User: The target is a bacterial polyketide cyclase.

Target sequence: MKSYEVHRHIEAEPAVVWAALTDSDRLIAADTGIQRIDGRMELGDTFTLWSEAVPGRGFKTRVTLREAPLRMVWEGGLPAGLFRGVRSFTLTPSAGGTDFVMREEFTGPMLALIWRNMPDLQPHFDTFAEGLGRTTEATR

Starting minibinder sequence: MRALLIALPIALRLLRIAEYYKYRYENMDDGDDDDAVYADQYGVYGELILKEVIRRMREQAAQQ

Predicted starting complex, target first:
């Protein structure tokens, strides 16, 4: 298993952070690195995601968990479990705001053949958390 | 080597699937934007796997 993770304390309540996290237009406007989202982010929905991590290429993404205002999970990859990315968003109430964690875990038999040539996602995770923090702290 | 003999056909199959979706998007009356997305996805993963398979085969040849 390979993974990426970012942590950020955000000076806004979980419900405020959640509203921004689940608003695709706001994510795009907030310099999170999200370029386009086509579709809804409701439980069980599939949407298409474009990000700066792989410019110009869209990826089908399914919402497999949505527990407002605290947790959401996105899943993508190849069928039959050949390669699977599971991205989780966790909002935990804490003093002065929210502890935000975004984590993605990659699994499947093709992972060893994909990983070396995958772009390094850590800067994109950092940019996402920073943009989310800025847009939500501005509207405290 | 046995893992590479399995991985190469998988990578090639993914790229053929990408070509099929690209053909649908460009040529078929019922082609749509979802076809373009699938072409992108299968293309990306097929290319990544193929690139790594070739790299490992070159490494094995250089060690002989």
């Amino acid at each position: 298993m390979k993974s990426y993770e970012v942590h950020r304390h955000i000076e806004a309540e979980p419900a405020v952070v959640w509203a921004a996290l689940t608003d695709s237009d706001r994510l795009i406007a907030a310099d999170t690195g999200i370029q386009r989202i086509d579709g809804r982010m409701e439980l069980g929905d599939t949407f298409t995601l474009w990000s700066e991590a792989v410019p110009g290429r869209g990826f089908k993404t399914r919402v497999t968990l949505r527990e407002a205002p605290l947790r959401m999970v996105w899943e993508g990859g190849l069928p039959a479990g050949l390669f699977r990315g599971v991205r989780s968003f966790t909002l935990t109430p804490s003093a002065g705001g929210t502890d935000f964690v975004m984590r993605e875990e990659f699994t499947g038999p093709m992972l060893a053949l994909i990983w070396r040539n995958m772009p390094d996602l850590q800067p994109h995770f950092d940019t996402f958390a920073e943009g989310l923090g800025r847009t939500t702290e501005a509207t405290r | 080597m046995r893992a590479l003999l399995i991985a190469l056909p998988i990578a090639l199959r993914l790229l053929r699937i990408a070509e099929y979706y690209k053909y649908r998007y460009e040529n078929m009356d019922d082609g749509d934007d979802d076809d373009a997305v699938y072409a992108d996805q299968y293309g990306v993963y097929g290319e990544l796997i193929l690139k790594e398979v070739i790299r490992r085969m070159r490494e094995q040849a250089a060690q002989q």

Advisor: All structures and binding effects here are computational predictions, not experimental measurements.

User: What does D40N+Q41M+I49N do to the starting binder? D40 touches target R57, Q41 lies against target F59 and K60 and hydrogen-bonds to the K60 backbone, and I49 meets target M110, L113 and I114.

Advisor: The modelled interface deteriorates sharply, so the starting design remains the reference. No reliable pose emerges. Methionine cannot replicate glutamine's hydrogen bonding, and asparagine is a polar partner for a hydrophobic patch, so either may contribute.

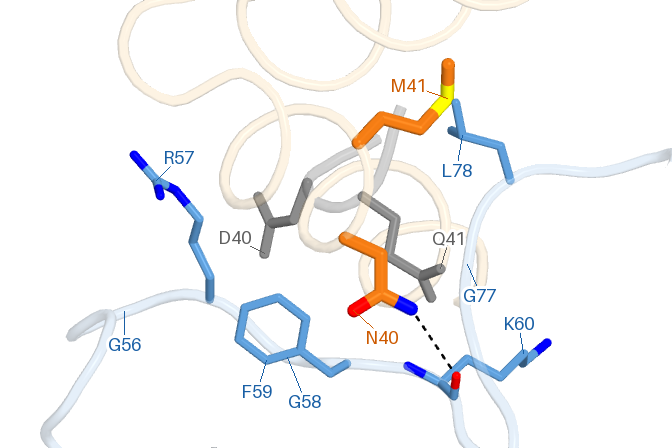
Q41M and D40N near target R57, F59 and K60, with old side chains gray, new ones orange and target residues blue. Here and below, any dashes link polar atoms that lie close in one sampled model; the text follows the consensus of the predictions, so the two can differ.

User: What about L14M+D34N+E52S? L14 touches target L78, and D34 forms a salt bridge with target K60. E52 rests against target L113 and R116 and hydrogen-bonds to N117.

Advisor: This variant comes out far behind in the prediction and cannot be placed with confidence. Removing two acids beside positively charged target residues is a plausible cause.

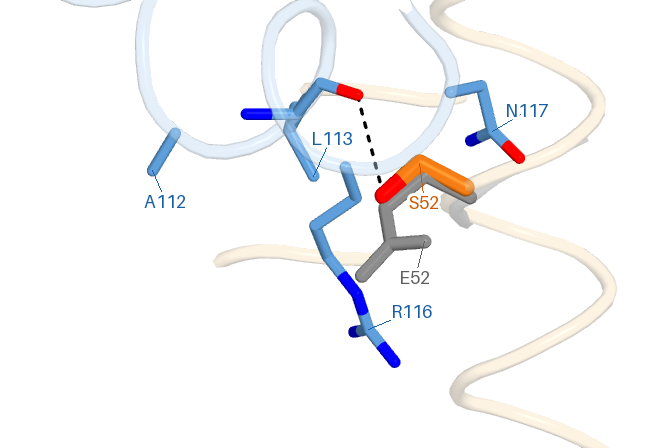
E52S near target L113, R116 and N117.

User: And A7R+K51Y+E52F? A7 grazes target L113, K51 touches target N117, and E52 contacts target L113, R116 and N117.

Advisor: It is predicted to weaken binding greatly, leaving the pose uncertain. Two aromatic rings may fit poorly at this partly polar site, though the new arginine could also interfere.

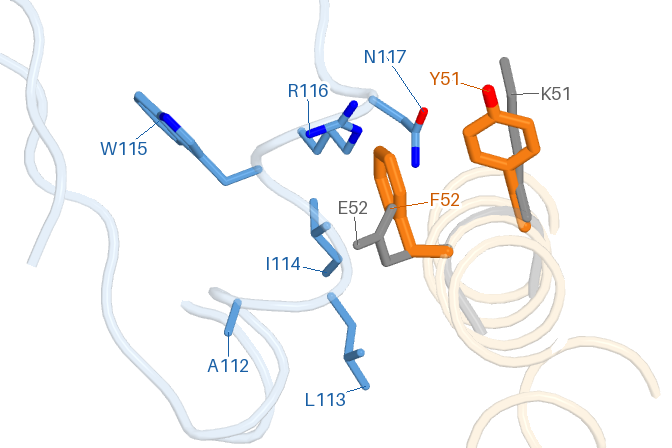
E52F and K51Y near target L113, R116 and N117, with the variant laid onto the earlier design's pose.

User: How does D33E+Y38E+E47A fare? Binder Y38 leans on target K60, while D33 and E47 have no lasting target contact.

Advisor: The modelled interface improves, and this becomes the reference. E33 forms a salt bridge with target R36, despite the like charge of target D38 nearby. Binder E38 still leans on target K60 and adds a salt bridge to it. A47 makes no steady contact, while binder D40 gains a salt bridge with target R57. Better charge pairing probably explains the gain, but no single replacement can be credited.

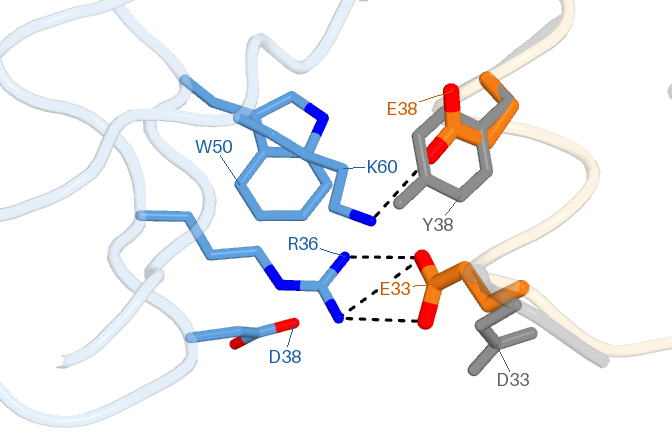
D33E and Y38E near target R36, D38 and K60.

User: What follows from E38Y+Y42Q+E52F? E38 pairs with target K60, and Y42 covers target L78 and P79. E52 touches target L113 and N117 and now has a salt bridge with R116.

Advisor: The variant falls far behind the reference in the prediction, with no dependable pose. It gives up two salt-bridging acids and a ring on a hydrophobic loop, any of which could matter.

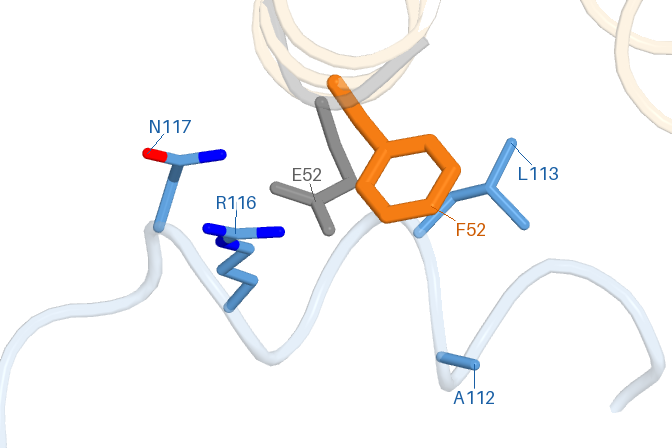
E52F beside target L113, R116 and N117.

User: What about L48W alone? Binder L48 touches target N117.

Advisor: It is predicted to strengthen binding and is carried into the reference. W48 reaches target V54, I114, N117, M118 and P119, with hydrogen bonding to N117 that involves both backbones. The broad indole ring likely fills space that leucine leaves empty, and it also offers a hydrogen-bond donor.

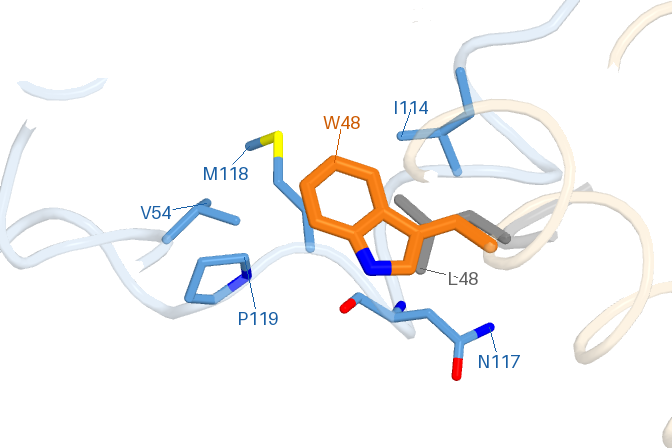
L48W among target V54, I114, N117, M118 and P119.

User: And M1D+N27Y+A47K? None of these binder residues has a steady target partner.

Advisor: The prediction is about level, and the reference stays. D1 and Y27 remain off the interface. K47 sits near the like charge of target R57, apparently at little net cost.

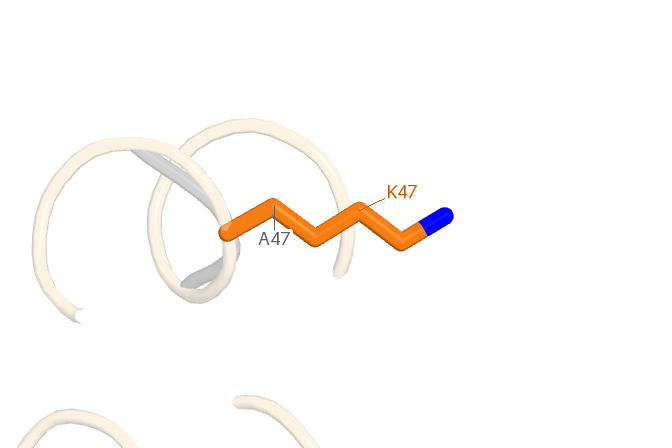
A47K, with no target residue close enough to be drawn.

User: What does G43L do? Binder G43 makes no regular contact with the target.

Advisor: The modelled interface is essentially unchanged, so glycine stays. L43 only brushes target R57, probably burying too little surface to matter.

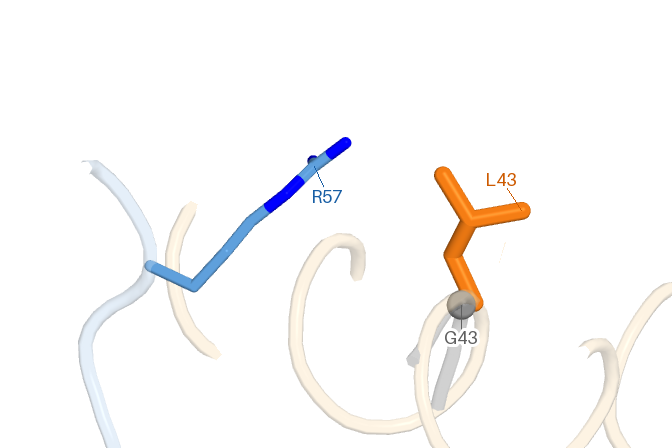
G43L beside target R57.

User: How about I10Y? I10, on the binder's first helix, rests on target M110.

Advisor: Predicted binding is about the same, and the reference holds. Y10 touches target L82 as well as M110, but binder Y42 loses target L78 and P79, and binder I49 loses M110. The gain and losses may cancel.

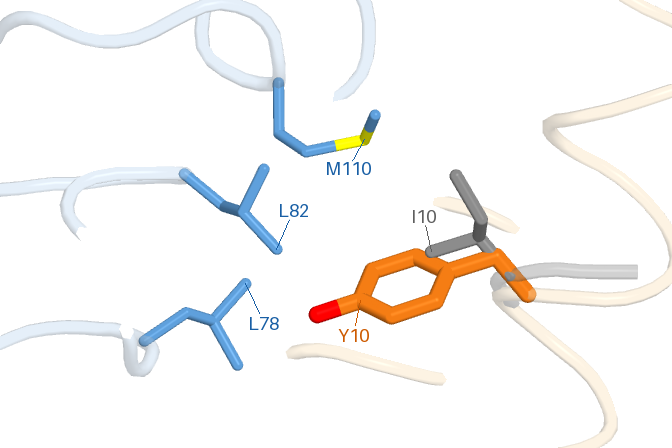
I10Y near target L78, L82 and M110.

User: What happens with Y42M+W48S+K51H? Y42 covers target L78 and P79, W48 sits among target V54, I114 and N117 through P119, and K51 touches target N117.

Advisor: The modelled interface deteriorates greatly. M42 keeps tyrosine's partners, but S48 only skims target L113, I114 and N117, and H51 has no steady contact. Binder V44 and Y45 also lose target F59. New contacts elsewhere, including binder A7 with target M110, do not compensate. Emptying the tryptophan's site is a likely cause, though it is not isolated here.

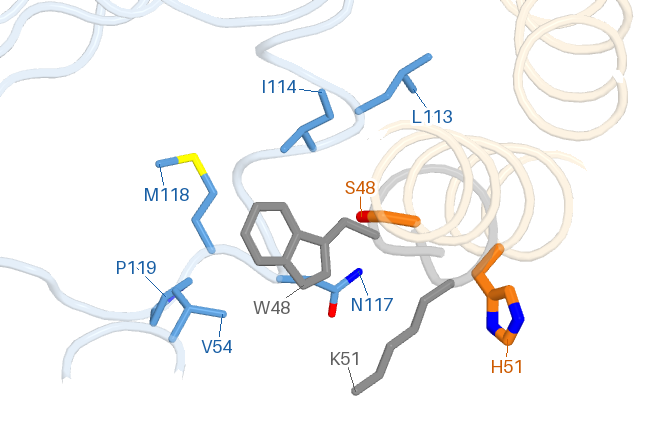
W48S and K51H near target V54, I114, N117 and P119.

User: And I10M, at the binder position resting on target M110?

Advisor: It comes out roughly even in the prediction and is not kept. M10 lightly touches target L82 and M110. Binder A7 gains contact with target L113, while E52 loses its packing against target R116. Along with I10Y, this suggests that position 10 tolerates different hydrophobic shapes.

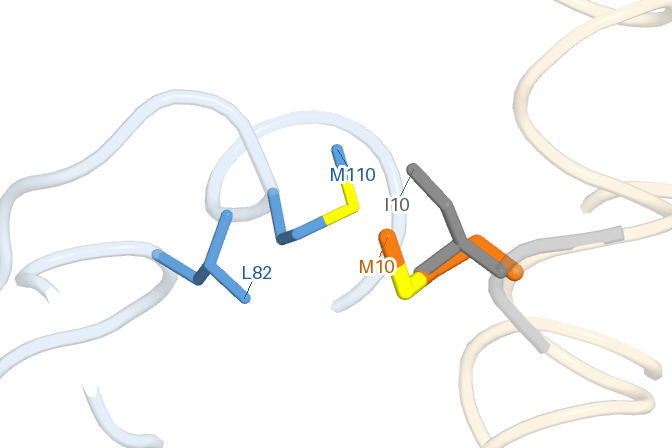
I10M beside target L82 and M110.

User: What about E33D+V44E+W48L? E33 pairs with target R36, V44 lies against target R57 and F59, and W48 spans the site around target I114 and P119.

Advisor: This combination is predicted to weaken binding substantially. D33 loses the salt bridge, and L48 retains only target N117. E44 forms a salt bridge with target R57 but leaves F59. The new charge pair apparently cannot repay the lost reach and hydrophobic packing.

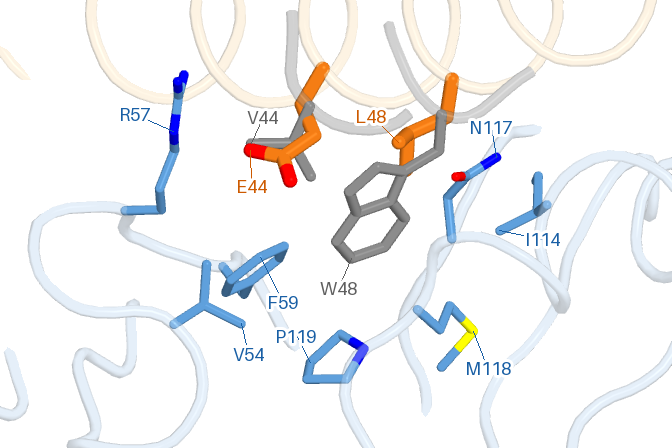
W48L and V44E near target V54, R57, F59 and N117.

User: How does E33K+E38D+E52Y compare? These binder glutamates form salt bridges with target R36, K60 and R116, respectively.

Advisor: It lands far behind in the prediction. Binder D38 still pairs with target K60, but K33 loses target R36 and merely grazes target D38. Y52 lies against target L113 and R116 without a salt bridge. Binder V37 loses target W50, Y42 loses target P79, and W48 loses its hydrogen bond to the target N117 backbone. The missing charge pairs may loosen the whole helix.

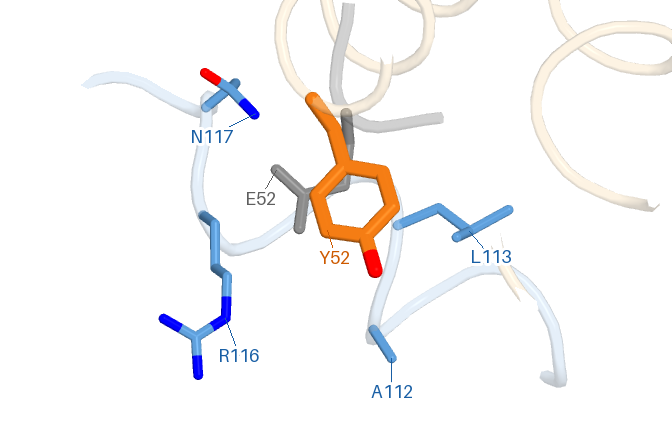
E52Y near target L113, R116 and N117.

User: And E33I+Q41Y+I49M? E33 pairs with target R36, Q41 contacts target F59 and the K60 backbone, and I49 meets target M110, L113 and I114.

Advisor: The modelled interface deteriorates severely, and no trustworthy pose remains to inspect. Possible causes are the loss of a salt bridge and a bulky ring where glutamine makes a backbone hydrogen bond.

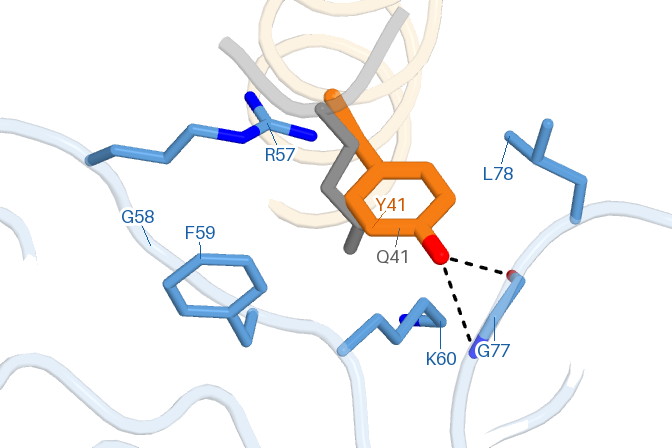
Q41Y near target F59, K60 and G77.

User: What does R13E+E33D+W48L do? R13 has no steady target partner, E33 pairs with target R36, and W48 occupies the site around target I114 and P119.

Advisor: It is predicted to weaken binding. Neither E13 nor D33 holds a target contact, and L48 again reaches only target N117, so the shorter side chains at 33 and 48 probably account for the loss. The drop is smaller than with E33D+V44E+W48L, hinting that V44E carries its own cost.

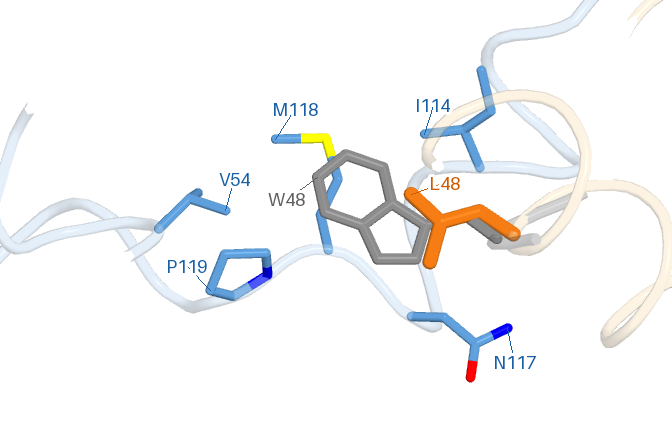
W48L among target V54, I114, N117, M118 and P119.

User: How about L14M+E38D+Q41S? L14 touches target L78, E38 pairs with target K60, and Q41 contacts target F59 and hydrogen-bonds to the K60 backbone.

Advisor: This one comes out behind in the prediction. M14 keeps target L78. Binder D38 keeps the salt bridge to target K60 but not the packing, while binder D34 trades its salt bridge for packing. S41 touches only target F59. The shorter side chains seem to hold K60 less well.

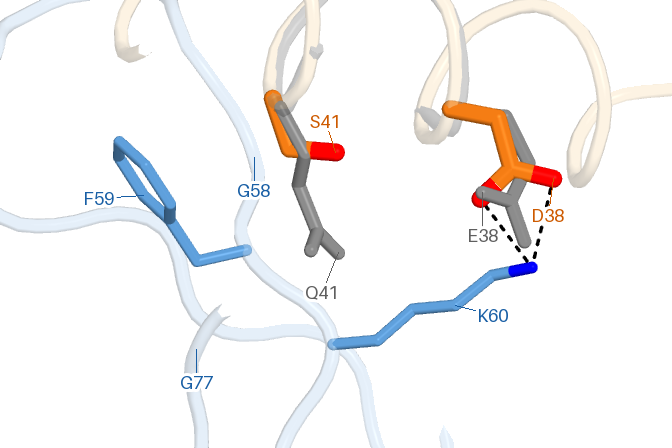
Q41S and E38D near target F59 and K60.

User: What about M1D+P9S+R56L? M1 and P9 lack steady target contacts. Binder R56 rests on target L113 and hydrogen-bonds to the target A112 backbone.

Advisor: The variant comes out ahead in the prediction and becomes the reference. D1 and S9 stay off the interface, L56 only grazes target L113, and binder V53 now settles against L113. These contacts do not readily explain the gain. Removing proline may steady the first helix, but that replacement is not tested alone.

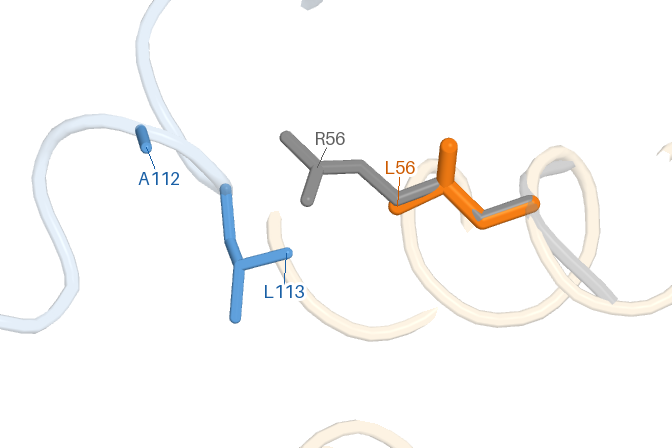
R56L beside target A112 and L113.

User: And L14I+E52L+L56F? L14 touches target L78, E52 lies on target L113 and pairs with R116, and L56 brushes target L113.

Advisor: Binding is predicted to weaken greatly, with no convincing pose, so the reference stands. Every variant replacing E52 fares much worse, which points to its carboxylate, although other replacements always accompany that change.

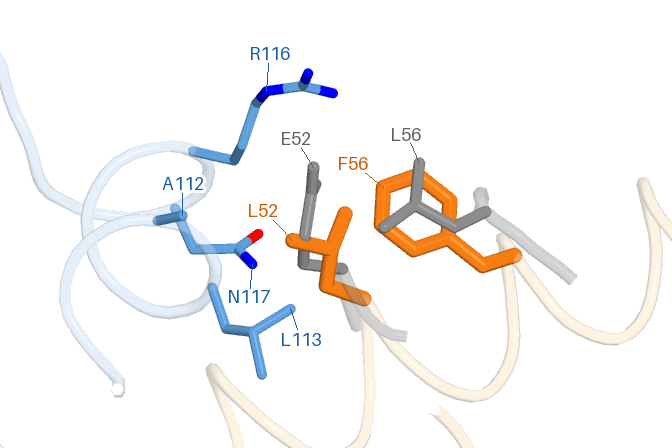
E52L and L56F near target A112, L113 and R116.

User: Which design is best overall, and what does this target want from a binder?

Advisor: The best carries M1D+P9S+D33E+Y38E+E47A+L48W+R56L. It comes out far ahead of the start in the prediction, with a confidently modelled interface.

Its sequence: DRALLIALSIALRLLRIAEYYKYRYENMDDGDEDDAVEADQYGVYGAWILKEVIRLMREQAAQQ

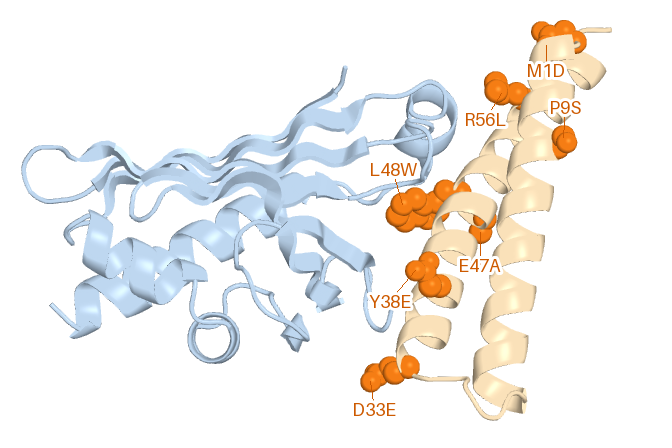
The whole final complex, with the target pale blue, the binder pale orange and side chains that differ from the start as orange spheres.

The predictions favor an interface carried by the binder's second helix, with a largely hydrophobic middle and acids toward both ends. The clearest preference is tryptophan at binder position 48, reaching target V54, I114 and N117 through P119. Nearby, binder V44 and Y45 cover target F59, Y42 covers target L78 and P79, and I49 and V53 meet target L113. Binder V37 rests on target W50, though neither it nor Y45 is ever varied.

Among polar residues, the predictions favor glutamates at binder positions 33, 38 and 52, facing target R36, K60 and R116, with binder D34 also pairing with K60 and Q41 hydrogen-bonding to its backbone. These preferences are inferred from combined replacements.

They disfavor shrinking binder W48, removing the acid at 52, replacing Q41, and putting polar side chains at 44 or 49. The replacements tried at binder positions 10 and 43 are tolerated but bring no predicted gain.